# Designing a minibinder for a Cytophagales anti-sigma factor antagonist

The target was an anti-sigma factor antagonist from Cytophagales.

Target sequence: MKYSIDKQAKYVVVQPHEEKIDASLAPELKTLFINLAADGDKSFVLNMADVKYVDSSGLSAVLFGNRLANEQKGSFVLTNIGDHVMKLIKISQLDRVLAIYTTLEAGIDAVLLNHAEQNLKSENEE

Starting binder: HMSPGERERAIEKLRRQLLVMRGVARRAIGFYRRELAKGANEDHAQALRNNQAHLREIERQLRALP

The two are predicted to dock like this:
Amino acid sequence: MKYSIDKQAKYVVVQPHEEKIDASLAPELKTLFINLAADGDKSFVLNMADVKYVDSSGLSAVLFGNRLANEQKGSFVLTNIGDHVMKLIKISQLDRVLAIYTTLEAGIDAVLLNHAEQNLKSENEE
Amino acid sequence: HMSPGERERAIEKLRRQLLVMRGVARRAIGFYRRELAKGANEDHAQALRNNQAHLREIERQLRALP
């Protein structure tokens, strides 16, 4: 899988450079999140700007990254979701589970804010 | 070494995760079938086949749980 990594103090940006994220790539994406977590990265920004298609295997890898971030009390956000992928996310009813932002900058801002809110939200969530 | 209660809760968590993904795969299959009914598209046909394969594996795993 072709990808870029941009590590920052409080988050890491992962950008796949693949048009399709499916069963052939989903295991590698999961392994990437595992390795980033092992290196101490707790919050992930997944920049989907190059991705045109996903299937349910690809979505399972995204959900895995979301679960991993939440378990380590970090944040997981998606950015730059194309129209086709967004329709699939909504039909799959994952838009209520996944935090999605139009731009990379908005996603980064949300991670920085949600870090504190995630702690408060877990105490006040109903 | 996991206690019986801890093992049972871990199995239940995995079952819930598999049930979520079963729903995702089923909805994706429906979506791509509808798109293909509008016109041929090889990317959509491949996506349909991928989702069908993933659904079969999910169901196999669900049957394998206690």

Every structure and outcome here was predicted by a model, and no binding was measured.

## The binder's helices near target D55 and S56

Step 1 made the replacements R34L and H54K in the starting binder, the initial reference. R34, in helix 1, grazed target I91; H54, in helix 2, hydrogen-bonded to target S56 and the S57 backbone and lay against both. Predicted binding was reduced. The model could not place the variant reliably, leaving no contacts to interpret.

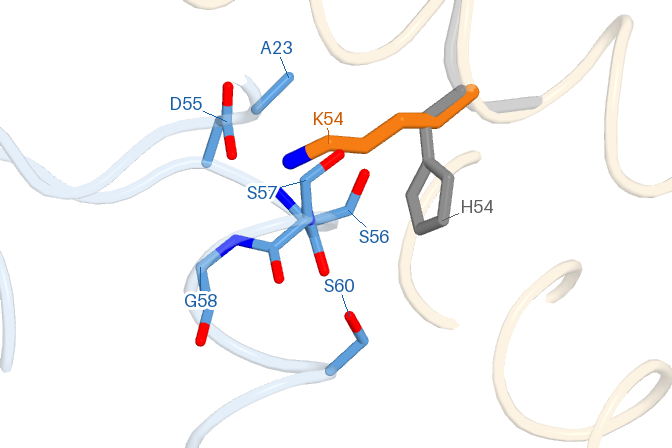
H54K, overlaid on the earlier design's pose near target S56 and S57, with the old side chain gray, the new one orange and target residues blue. Each close-up shows one of several predicted models, with close polar atoms joined by dashes; the text follows the consensus of the predictions, so the two can differ.

Step 2 combined D43H and N51S in helix 2. D43 had a salt bridge to target K20, and N51 hydrogen-bonded to the side chain and backbone of target S56. The modelled interface improved greatly, and this became the reference. H43 rested on target K20 and Y53, while S51 kept the S56 bonds. The shorter serine may have let the binder settle differently, as binder F31 now reached target L88, but this step could not apportion credit.

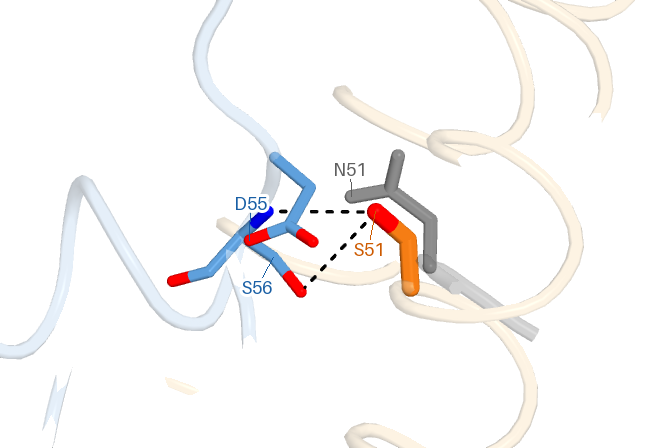
N51S beside target D55 and S56.

Step 3 introduced K13E and N50D. Binder K13 formed a salt bridge with target E71; N50 touched target A23 and hydrogen-bonded to D55. Predicted binding fell sharply. E13 lost the bridge, and D50 put a negative charge beside target D22 and D55. Repulsion was a plausible cause, although either replacement could have contributed.

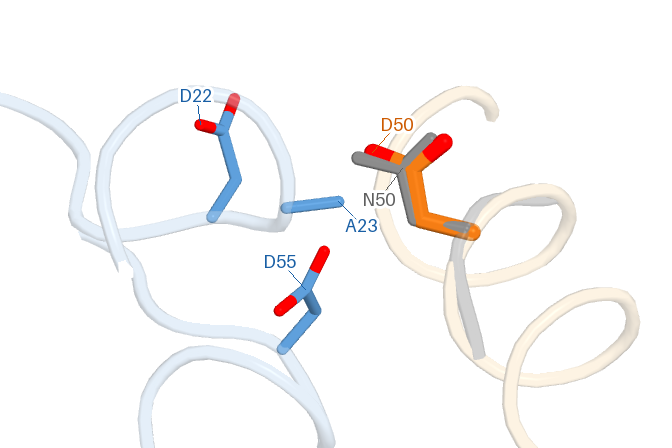
N50D among target D22, A23 and D55.

In step 4, H43F replaced the histidine lying on target K20 and Y53. The modelled interface deteriorated. F43 kept both partners and added V54, but binder H44, N50 and H54 each lost packing, suggesting that the larger, nonpolar ring nudged helix 2 out of position.

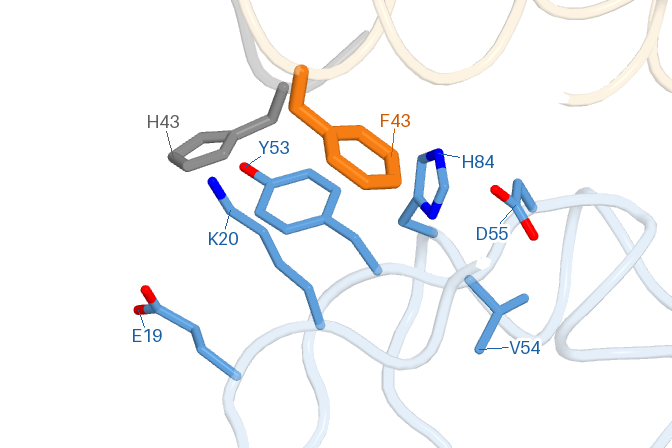
H43F near target K20, Y53 and V54.

Step 5 paired Y32F with R34L. Binder Y32 hydrogen-bonded to target H84 and the V54 backbone and leaned on H84 and L88; R34 only brushed I91. Predicted binding was essentially unchanged, and the reference stayed. F32 sat against target D55 and L88, while L34 made no lasting contact. The tyrosine hydroxyl seemed dispensable, and this tolerance of R34L pointed to H54K as the problem in step 1.

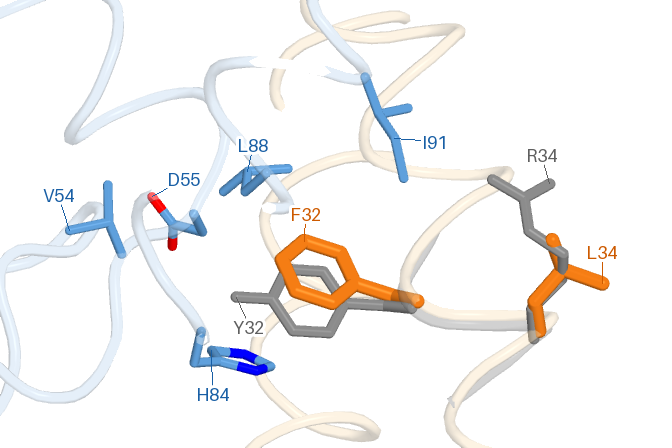
Y32F and R34L with target V54, D55, H84, L88 and I91.

Step 6 combined N50D and H54N, altering the binder residues that hydrogen-bonded to target D55 and S56, respectively. Predicted binding was greatly reduced. No dependable pose emerged; charge repulsion at D50 and loss of the histidine ring were both possible causes.

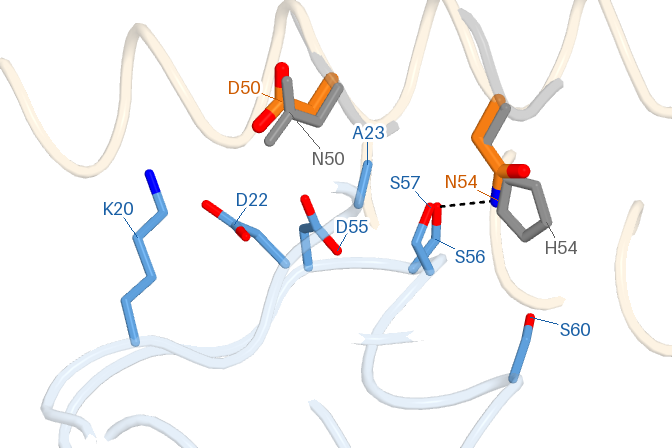
N50D and H54N facing target D22, D55, S56 and S57.

Step 7 tested H54L alone, removing the ring that hydrogen-bonded to target S56 and covered S56 and S57. The modelled interface deteriorated badly. Leucine still touched S56 but could not hydrogen-bond, and binder S51 lost its bond to the S56 backbone. This serine-rich patch appeared to need both histidine's polarity and its shape.

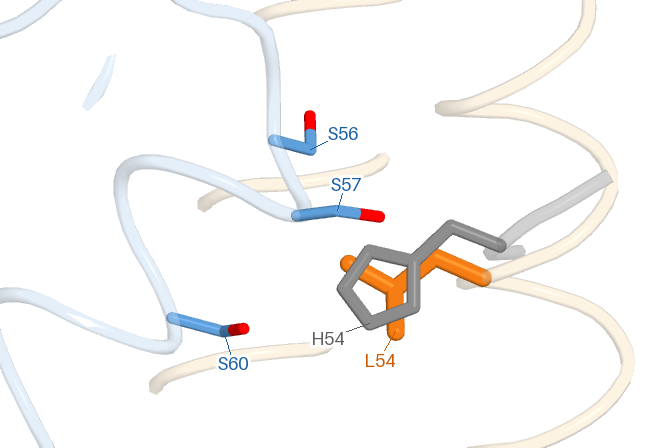
H54L against target S56, S57 and S60.

## Helix 1 along target L88, S92 and E71

Step 8 brought in K13M and A28G. Binder K13 paired with target E71, and A28 lightly touched target S56, L88 and S92. A large drop in predicted binding followed. M13 merely skimmed E71, G28 skimmed L88, and binder S51 lost its S56 bonds. Glycine may have left a cavity and loosened the helix, though its effect was not isolated.

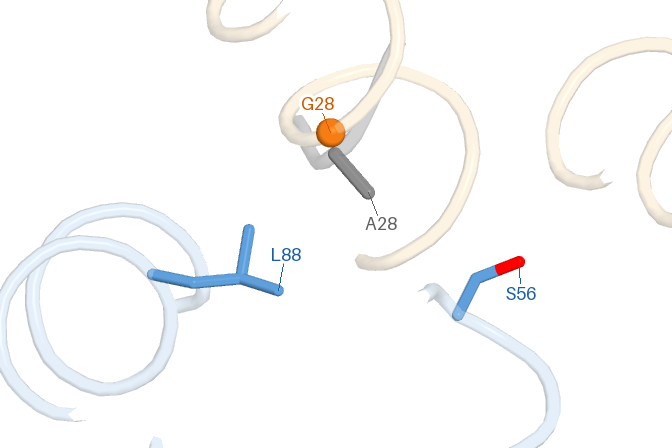
A28G near target S56 and L88.

Step 9, A28V, enlarged that same loosely fitting alanine. Predicted binding was improved, and the variant became the reference. V28 nestled against target D55, S56 and L88, and binder V24 regained a contact with S92 lost in step 2. The branched hydrophobic side chain probably filled space that alanine had left empty.

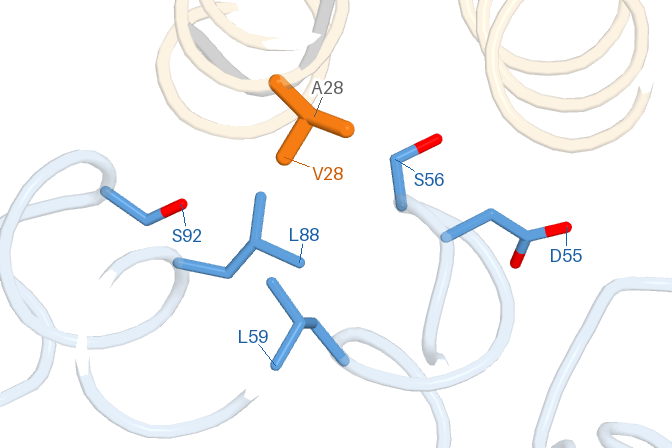
A28V amid target D55, S56, L59, L88 and S92.

Step 10 combined V24T and H54F. Binder V24 sat among target L59, S92 and L94, while H54 held its bond to S56. The modelled interface deteriorated severely. T24 retained only L59; F54 spread over S56, S57 and S60 without hydrogen-bonding, and binder V28 slipped off D55 and S56. Both a hydroxyl in a largely hydrophobic site and a nonpolar ring on serines may have hurt.

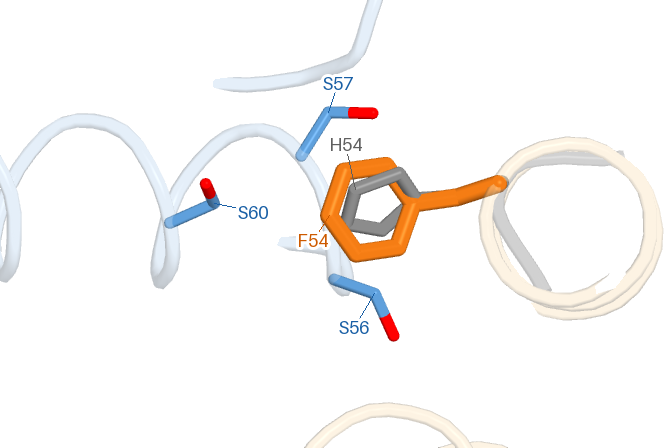
H54F over target S56, S57 and S60.

Step 11 made Q17G and V28A. Binder Q17 lay along target R67, and V28 against D55, S56 and L88. Predicted binding was reduced. G17 had no stable partner, and A28 made only glancing contacts again. Undoing step 9 could explain the decline, so the value of Q17 remained uncertain.

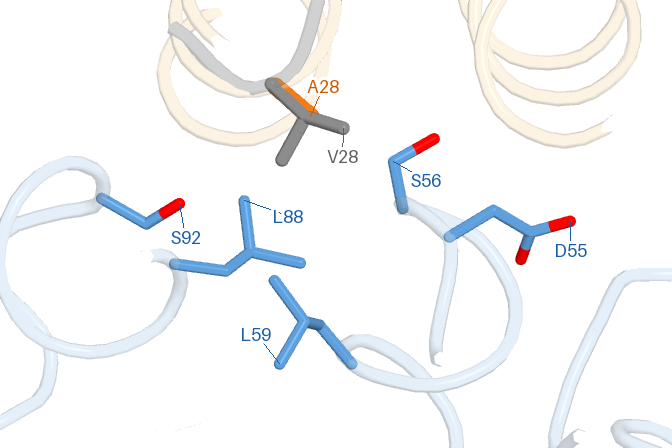
V28A beside target D55, S56, L88 and S92.

In step 12, K13R replaced the lysine salt-bridged to target E71. The modelled interface was no better or worse, and the reference was kept. R13 made no persistent contact, implying that the bridge mattered little and that N50D and A28G were the likelier causes in steps 3 and 8.

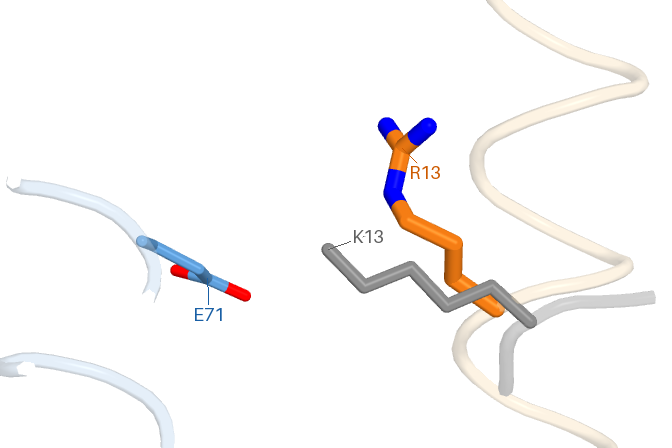
K13R near target E71.

Step 13, R27Q, shortened a binder side chain stretched across target I91, S92 and Q93. Predicted binding held steady, so the reference stood. Q27 kept I91 and S92, suggesting that neither the charge nor the reach to Q93 was needed.

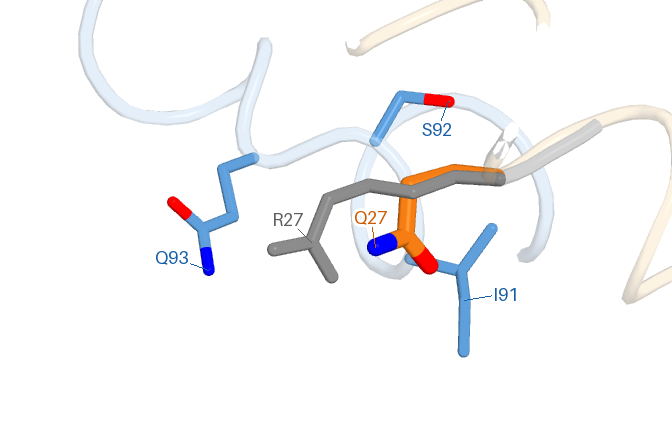
R27Q alongside target I91, S92 and Q93.

## The surface around target H84, K20 and S56

Step 14 paired F31L with A47E. Binder F31 contacted target H84, K87, L88 and I91; A47, in helix 2, just reached target V54 and D55. Predicted binding was much reduced. The variant's placement was too uncertain to interpret, but either losing the broad aromatic surface or crowding a carboxylate against D55 could have been responsible.

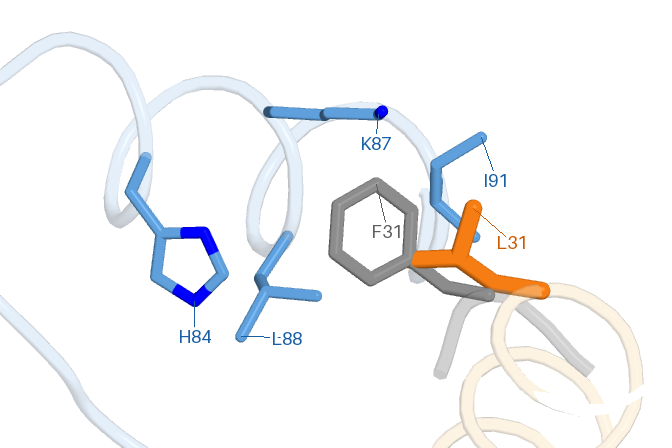
F31L against target H84, K87, L88 and I91.

Step 15, H43D, restored the starting residue where histidine had hydrogen-bonded to target K20 and rested on K20 and Y53. Predicted binding was about the same, and the reference remained. D43 re-formed the K20 salt bridge. Since either residue served here, N51S probably supplied most of the gain in step 2.

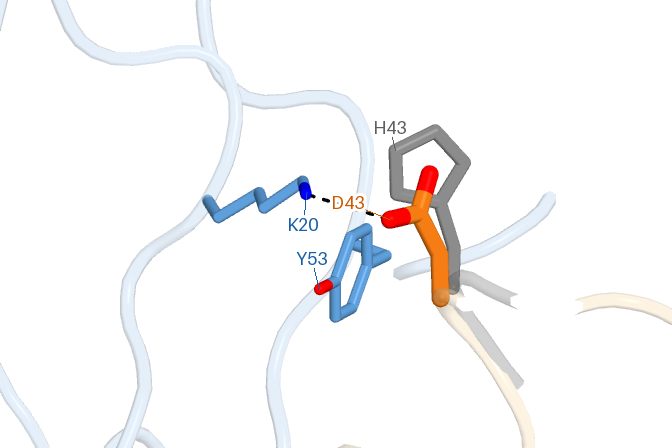
H43D beside target K20 and Y53.

Step 16, S51H, replaced the serine hydrogen-bonded to the side chain and backbone of target S56. The modelled interface deteriorated drastically. The model found no convincing pose, perhaps because a ring could not fit where even asparagine had seemed too large.

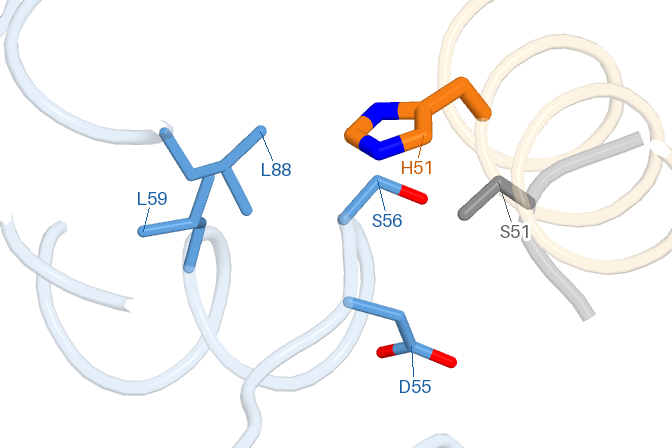
S51H near target D55, S56, L59 and L88.

## The whole interface

The best design was that of step 9, carrying D43H, N51S and A28V. Its interface was confidently modelled, and its predicted binding was far better than at the start.

Final binder: HMSPGERERAIEKLRRQLLVMRGVARRVIGFYRRELAKGANEHHAQALRNSQAHLREIERQLRALP

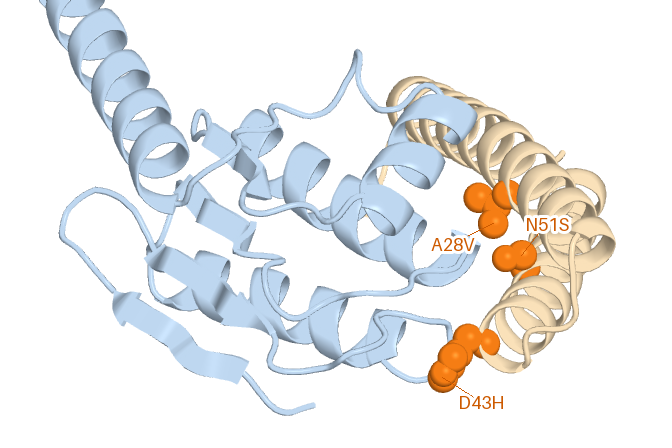
The final complex, with the target pale blue, the binder pale orange and side chains changed from the start as orange spheres.

The predictions favored polar partners for target D55 to S57: a small serine at binder position 51, histidine at 54 and, less certainly, neutral asparagine at 50. Along target L59, L88, I91 and L94, they favored hydrophobic packing, most clearly from valine at binder position 28; V24 and F31 also looked worth keeping, though neither was replaced alone. Binder positions 13, 27, 32 and 34 tolerated the substitutions K13R, R27Q, Y32F and R34L, and 43 accepted histidine or aspartate. The features to avoid were bulk at 51, nonpolar residues at 54, phenylalanine at 43 and, probably, glycine at 28 or negative charge near target D22 and D55.